Nanobody recognition of a helical surface on a DUF4296 domain-containing protein

The surface covered by the nanobody is built from helices and mixes hydrophobic side chains with polar and acidic ones. It belongs to a DUF4296 domain-containing protein from a Bacteroidales bacterium, and the sequence shown may be one domain of that protein.

Target: MKNVLLIIVLFSFLSCSKKETTNKDIIPKENLSEIIADIQKAQALVNLKKDSNMTVRNLRLTDYNKEILKKHNVSEDKYNKSIDFYSSNQKEFSILLEMVSKKLK

Starting nanobody: QVQLVESGGGLVQAGGSLRLSCAASRSGIIPVQMGWYRQAPGKQRELVADISFNGGTNYADSVKGRFTIARDNAKNTAYLQMNSLKPEDTAVYYCNAYTLRVGEPELWGQGTQVTVSS

Predicted complex (target, then binder):
């Protein structure tokens, strides 16, 4: 059955190259834009407090960011790697930020 | 580690102009926002202007119409054009930037003195 063996070999190739490397370490752009929008909203809430103590402001941002990442079931490392990946390409970064801007309206 | 390199301060007479520059030195990491704060003796540090990667700007009321912020994303550099300078603009001007990474502090330059004489 030559055709069946060829199909199995092709699926094995496709299975091995299921973009596992690219998808595993990088958050898809749409999902990442939702996370960034949540972080930007948290930053806006902290800024409205008008707290002049930078240490207190940073601690509040840290707490909000932890809860946002937990809500989206992503690690800080995966989030930061995804930011680095998209921000290394100006066109892709601009697209990502435009998606975020639409979510903040 | 990203560093901010500031330039362009100095002494100028009232009504004059200065242009500040701020370059983010680390390649491959693009700040989502860059801008300037200023601090005069005896005053709190205040926002002057900022600009996002996509070009959105924000200005303090005291500088609107006189100052213009711009950004060259290819060079990761922001520029503050300060026109119609007043003695009240005298301050140390600090470049500020941040990325969208979490767990890292925002970045600050060393500051550059701007002195506007009457």

Numbering is sequential along each chain rather than following an antibody scheme. None of these binders has been made or assayed, and all structures and outcomes are computed.

Initially, the nanobody's CDR1 loop lies along the target from Asp84 to Leu97, CDR2 meets the target around Phe93 and Ser94, and CDR3 reaches target residues including Ile36, Tyr79 and Ile83. Each step changes the binder and is compared with the reference, the best design up to that point.

1. Ile29 to Leu, in CDR1, leaves the prediction about level. Isoleucine rests against the target's Asp84, whereas leucine only grazes Asp84 and Ser87. A hydrocarbon side chain probably gains little from these polar neighbors, however it is branched. Ile29 stays.

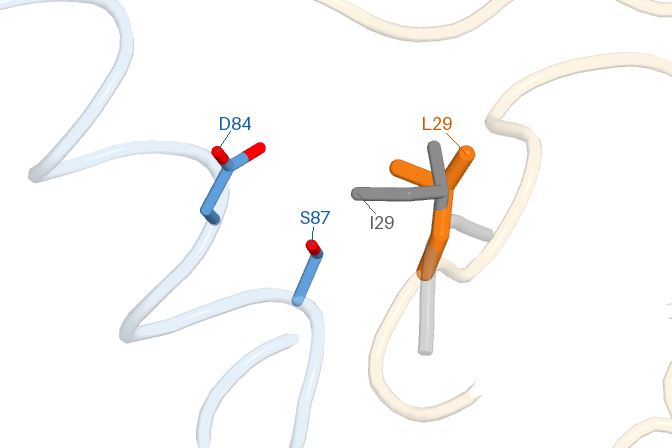
Ile29 to Leu beside target Asp84 and Ser87, with the old side chain gray, the new one orange and target residues blue. The close-ups each come from a single predicted structure, whose polar contacts are dashed; the description keeps to bonds found in a majority of the models.

2. Gly103 to Phe, in CDR3, makes no appreciable difference to the prediction. The backbone hydrogen bond to target Glu76 disappears, the pose shifts, and the ring merely brushes target Asn80. There seems to be room for bulk, but the ring finds little to cover, and glycine is retained.

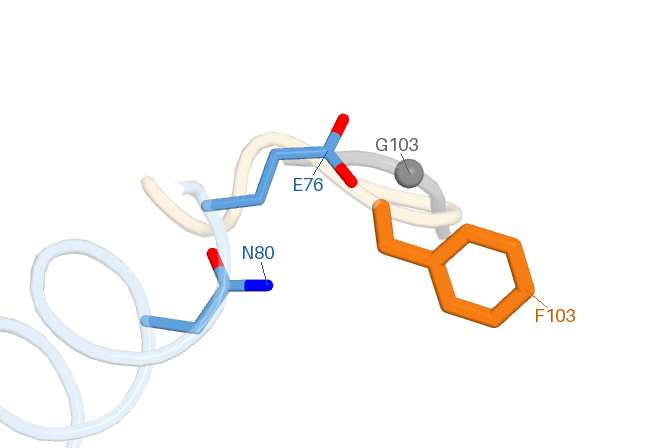
Gly103 to Phe, with target Glu76 and Asn80.

3. With Phe53 to Gln in CDR2 and Leu100 to Arg in CDR3, the design comes out far behind in the prediction. In the reference, Phe53 lies against the target's Gln90, Phe93, Ser94 and Leu97, while Leu100 fits among its Ile36, Ile83 and Phe93. The variant cannot be placed reliably on the target. Polar groups plausibly suit this largely hydrophobic patch poorly, although the two effects cannot be separated. Neither change is kept.

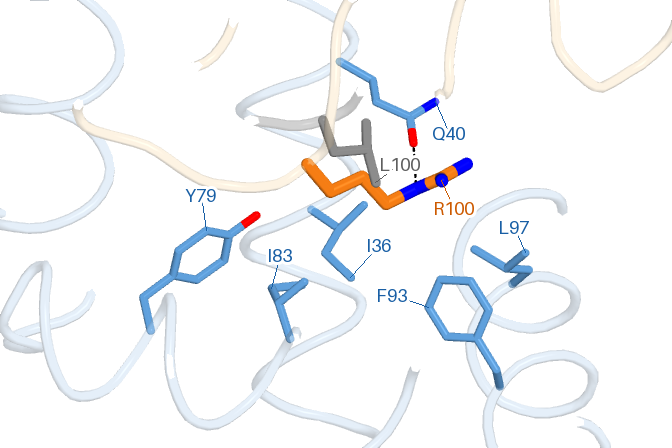
Leu100 to Arg among target Ile36, Gln40, Tyr79, Ile83, Phe93 and Leu97.

4. Tyr98 to Phe, in CDR3, comes out even with the reference. Neither residue holds a steady contact with the target in this pose, which may be why the hydroxyl is not missed. Tyrosine remains.

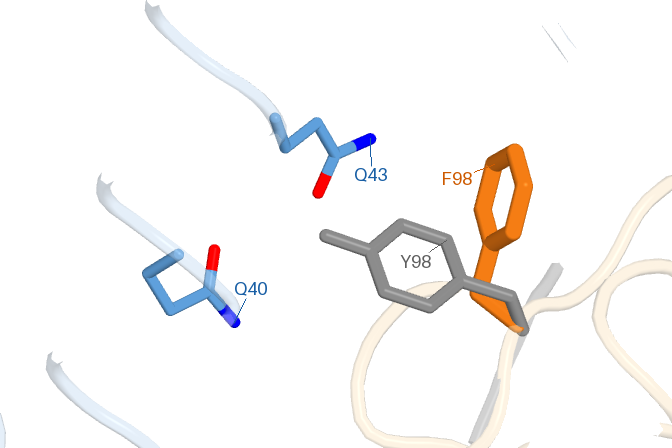
Tyr98 to Phe near target Gln40 and Gln43.

5. Changing Asn54 to Leu in CDR2 puts the design ahead in the prediction. A hydrogen bond to target Ser94 gives way to packing against target Leu97 and Glu98. Covering nonpolar surface with a medium-sized aliphatic side chain is probably worth more than a bond that water can also supply. This design becomes the reference.

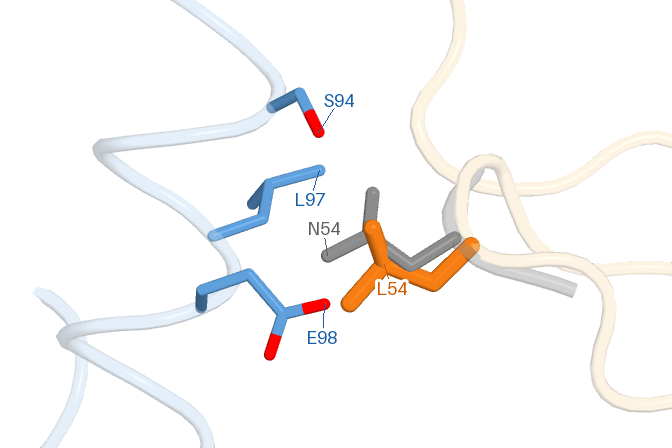
Asn54 to Leu, with target Ser94, Leu97 and Glu98.

6. Arg101 to Pro, in CDR3, falls far behind in the prediction. Arginine forms a salt bridge with target Asp84 and lies against Asn80 and Ile83, of which proline keeps only Ile83. The pose shifts, loosening CDR1 from the target's Asp84 and Gln90 while adding contacts with its Gln43, Met54 and Arg57. Both the lost charge and proline's constrained backbone may contribute, and arginine is retained.

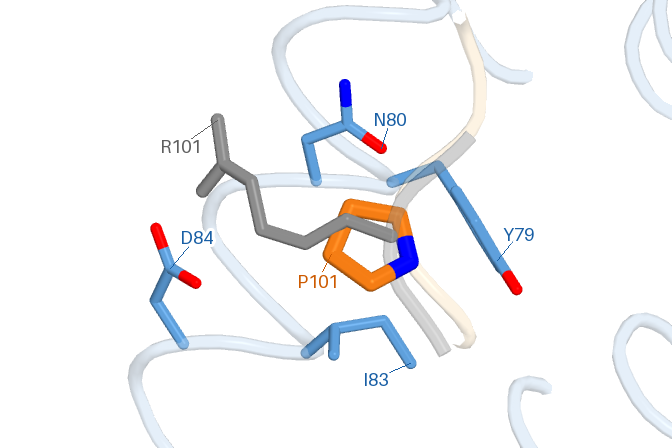
Arg101 to Pro, with target Tyr79, Asn80, Ile83 and Asp84.

7. After Gly28 to Asn in CDR1, the design comes out ahead in the prediction. Glycine hardly reaches the target's Ser87 and Ser88, whereas asparagine settles against Ser88. This small polar patch plausibly suits an amide, enough to offset the lost backbone hydrogen bond between framework Asn73 and target Gln90. Asn28 joins Leu54 in the reference.

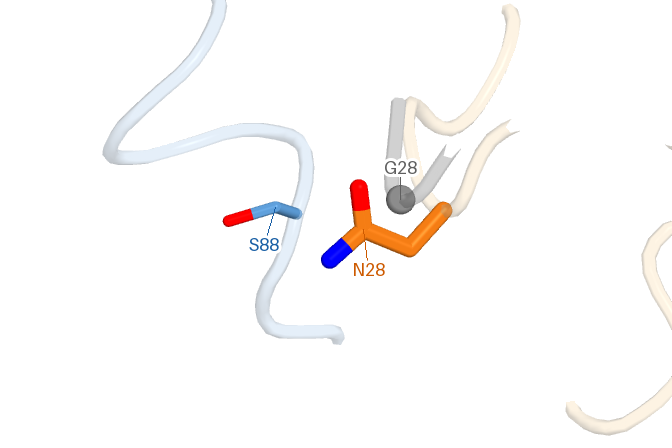
Gly28 to Asn beside target Ser88.

8. Pro31 to Val in CDR1, together with Gly103 to Ala in CDR3, comes out behind in the prediction. The two positions skim target Phe93 and Glu76, respectively, both before and after, while the binder's Arg101 loses contact with target Ile83. These small differences do not clearly explain the result or single out either change. Both are dropped.

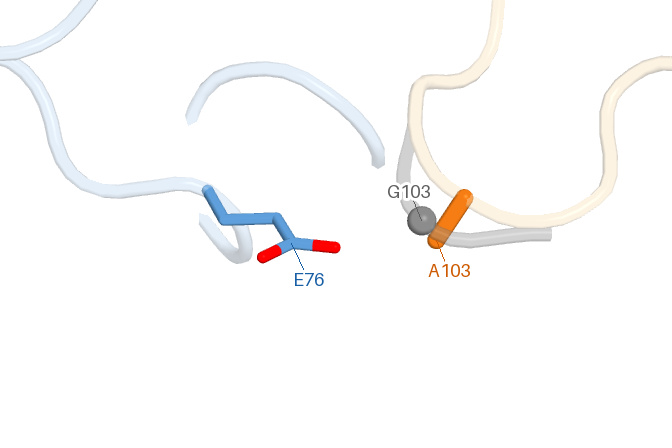
Gly103 to Ala near target Glu76.

9. Combining Leu54 to Tyr in CDR2 with Arg101 to Val in CDR3 leaves the design far behind in the prediction. In a shifted pose, tyrosine abandons the target's Leu97 and Glu98 for its Gln40, Ser101 and Leu104. Valine cannot form the salt bridge to target Asp84, and CDR1 loses its hold on target Asp84 and Ser87. New contacts with the target's Met54 and Arg57 evidently do not compensate. The added bulk, the missing charge or both could be responsible, and the reference stands.

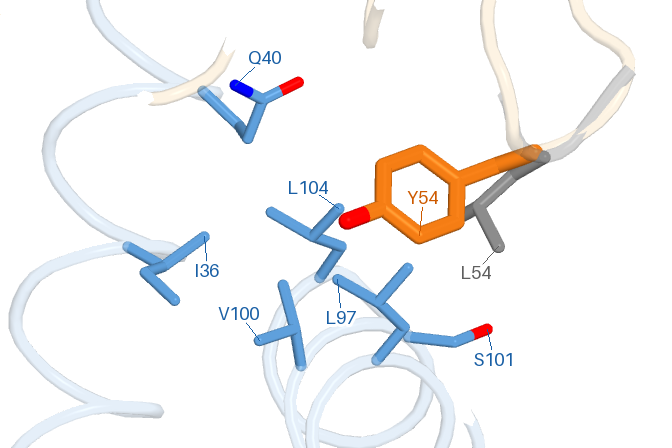
Leu54 to Tyr, with the old binder overlaid on the new pose and target Ile36, Gln40, Leu97, Val100, Ser101 and Leu104 drawn.

10. Val32 to Pro, in CDR1, finishes behind in the prediction. Valine touches both Phe93 and Leu97 of the target, but proline reaches only Phe93. The likely cost is poorer coverage of the hydrophobic patch, so valine stays.

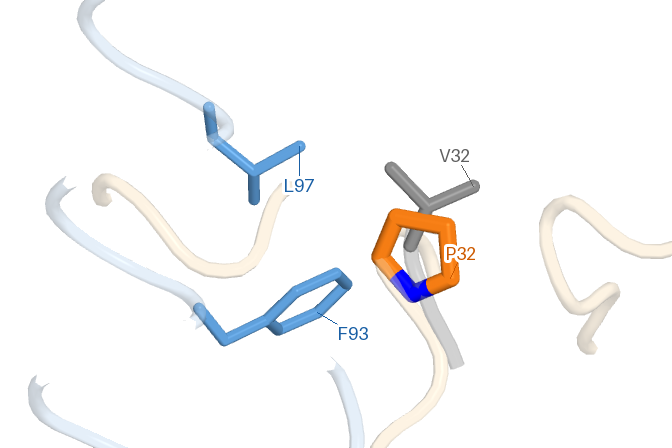
Val32 to Pro, with target Phe93 and Leu97.

11. Changing Leu100 to Phe in CDR3 sets the design behind in the prediction. The ring preserves leucine's contacts with the target's Ile36, Ile83 and Phe93, adds Leu97, and leaves the backbone hydrogen bond to Tyr79 intact. However, the pose shifts and CDR1 rearranges, with Ile30 losing its backbone hydrogen bond to target Ser87. The larger side chain seems to fit only at the expense of other contacts, and leucine is kept.

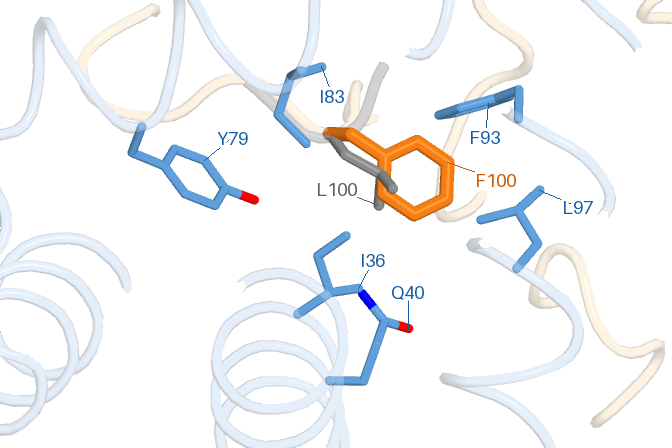
Leu100 to Phe among target Ile36, Gln40, Tyr79, Ile83, Phe93 and Leu97.

12. Ile30 to Pro in CDR1, paired with Gly103 to Lys in CDR3, comes out ahead in the prediction. Proline keeps contact with target Phe93 but gives up Gln90 and Ser87, including the backbone hydrogen bond. Lysine lies against target Thr62, whereas glycine only skimmed Glu76. The pose shifts, and although some other contacts lapse, the binder's Ile29 now meets target Ile83, Leu54 adds target Ser94, and Tyr98 hydrogen-bonds to target Asn47. The new seating may explain the gain, which cannot be credited to either change alone. Both enter the reference.

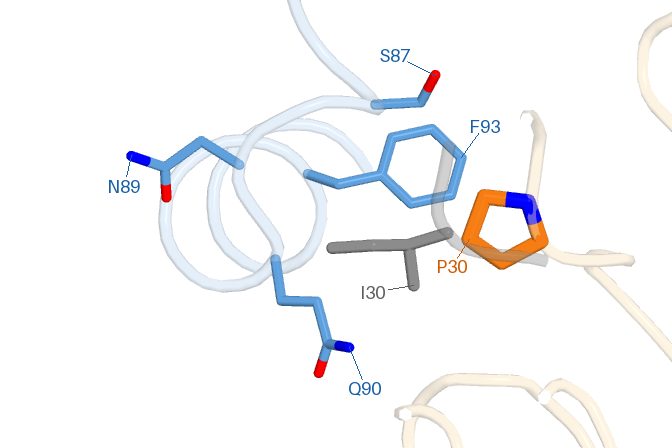
Ile30 to Pro, with target Ser87, Asn89, Gln90 and Phe93.

13. With Leu54 to Phe in CDR2, the design lands far behind in the prediction. The ring still meets the target's Leu97 and Glu98 and loses only Ser94, which hardly accounts for so large a setback. Taken with the tyrosine in step 9, this suggests that an aromatic ring fits here less well than leucine, which is retained.

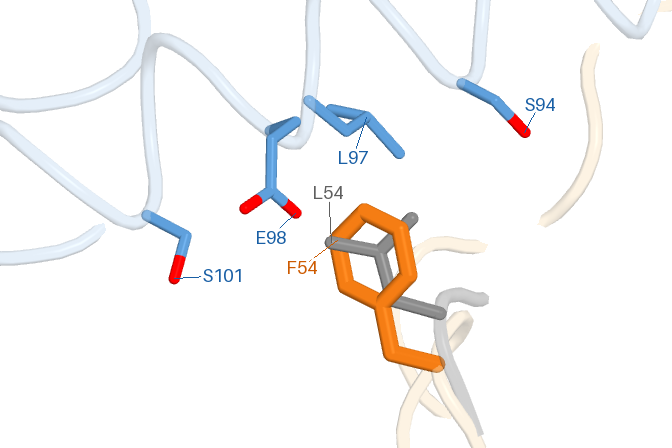
Leu54 to Phe, with target Ser94, Leu97, Glu98 and Ser101.

14. Thr99 to Arg, in CDR3, neither gains nor loses ground in the prediction. The backbone hydrogen bond to target Gln43 is lost, and arginine finds no stable partner. Elsewhere, the binder's Tyr98 leaves target Asn47, while Arg101 regains its salt bridge to target Asp84. These and smaller exchanges may roughly cancel, and threonine stays.

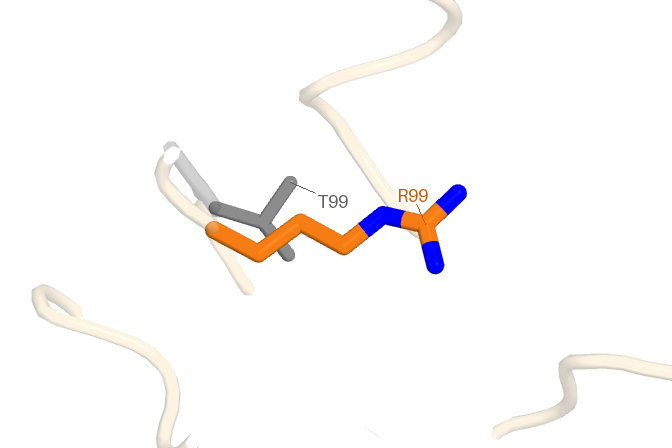
Thr99 to Arg, with no target residue close enough to be drawn.

15. Leu100 to Tyr, in CDR3, comes out behind in the prediction. Tyrosine keeps the target's Ile36 and the backbone bond to Tyr79, reaches Leu97 and hydrogen-bonds to Gln40, but it gives up Ile83 and Phe93. The binder's Tyr98 and Thr99 also lose their bonds to target Asn47 and Gln43. As with phenylalanine, a ring appears to disturb the surrounding fit, and Leu100 remains.

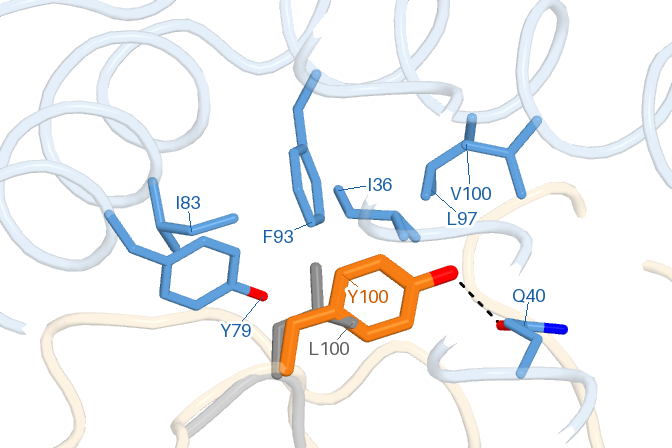
Leu100 to Tyr among target Ile36, Gln40, Tyr79, Ile83, Phe93, Leu97 and Val100.

16. Changing Glu106 to Arg in CDR3 leaves the design behind in the prediction. The backbone hydrogen bond to target Asn58 survives, but the salt bridge to target Arg57 does not, and contacts with target Gln43 and Asn47 weaken. Placing a positive charge near another is the probable cause. Glutamate is kept.

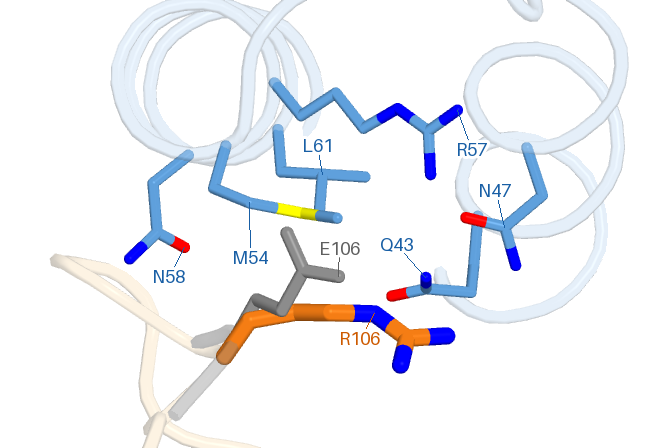
Glu106 to Arg, with target Gln43, Asn47, Met54, Arg57, Asn58 and Leu61.

The best design overall is that of step 12, carrying Gly28 to Asn, Ile30 to Pro, Asn54 to Leu and Gly103 to Lys. It comes out far ahead of the start in the prediction, with a confidently modelled interface.

Final nanobody: QVQLVESGGGLVQAGGSLRLSCAASRSNIPPVQMGWYRQAPGKQRELVADISFLGGTNYADSVKGRFTIARDNAKNTAYLQMNSLKPEDTAVYYCNAYTLRVKEPELWGQGTQVTVSS

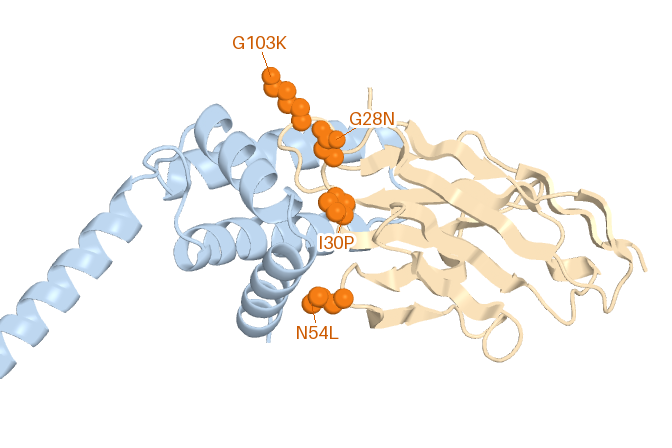
The whole final complex, with the target pale blue, the binder pale orange and side chains that differ from the start as orange spheres.

The predictions favor close hydrophobic coverage of the target's Ile36, Ile83, Phe93 and Leu97. The binder provides it through leucines at 54 and 100, Val32 and Phe53, assisted by Ile29 and Pro30. Asn28 is favored at the edge, although it makes no steady contact in the final model, while Pro30 and Lys103 are supported only as a pair.

Along CDR3, the predictions favor an acidic residue at 106 facing target Arg57. They also favor keeping Arg101, even though its salt bridge to target Asp84 is absent from the final model. Backbone hydrogen bonds to the target's Gln43, Asn58, Thr62, Asn65 and Tyr79 hold the loop, with Tyr98 bonding to target Asn47 and framework Arg45 and Trp108 covering target Met54. The changes to avoid, on these predictions, are aromatic rings at 54 or 100, proline at 32 or 101, a positive charge at 106, and polar replacements of Phe53 and Leu100 together.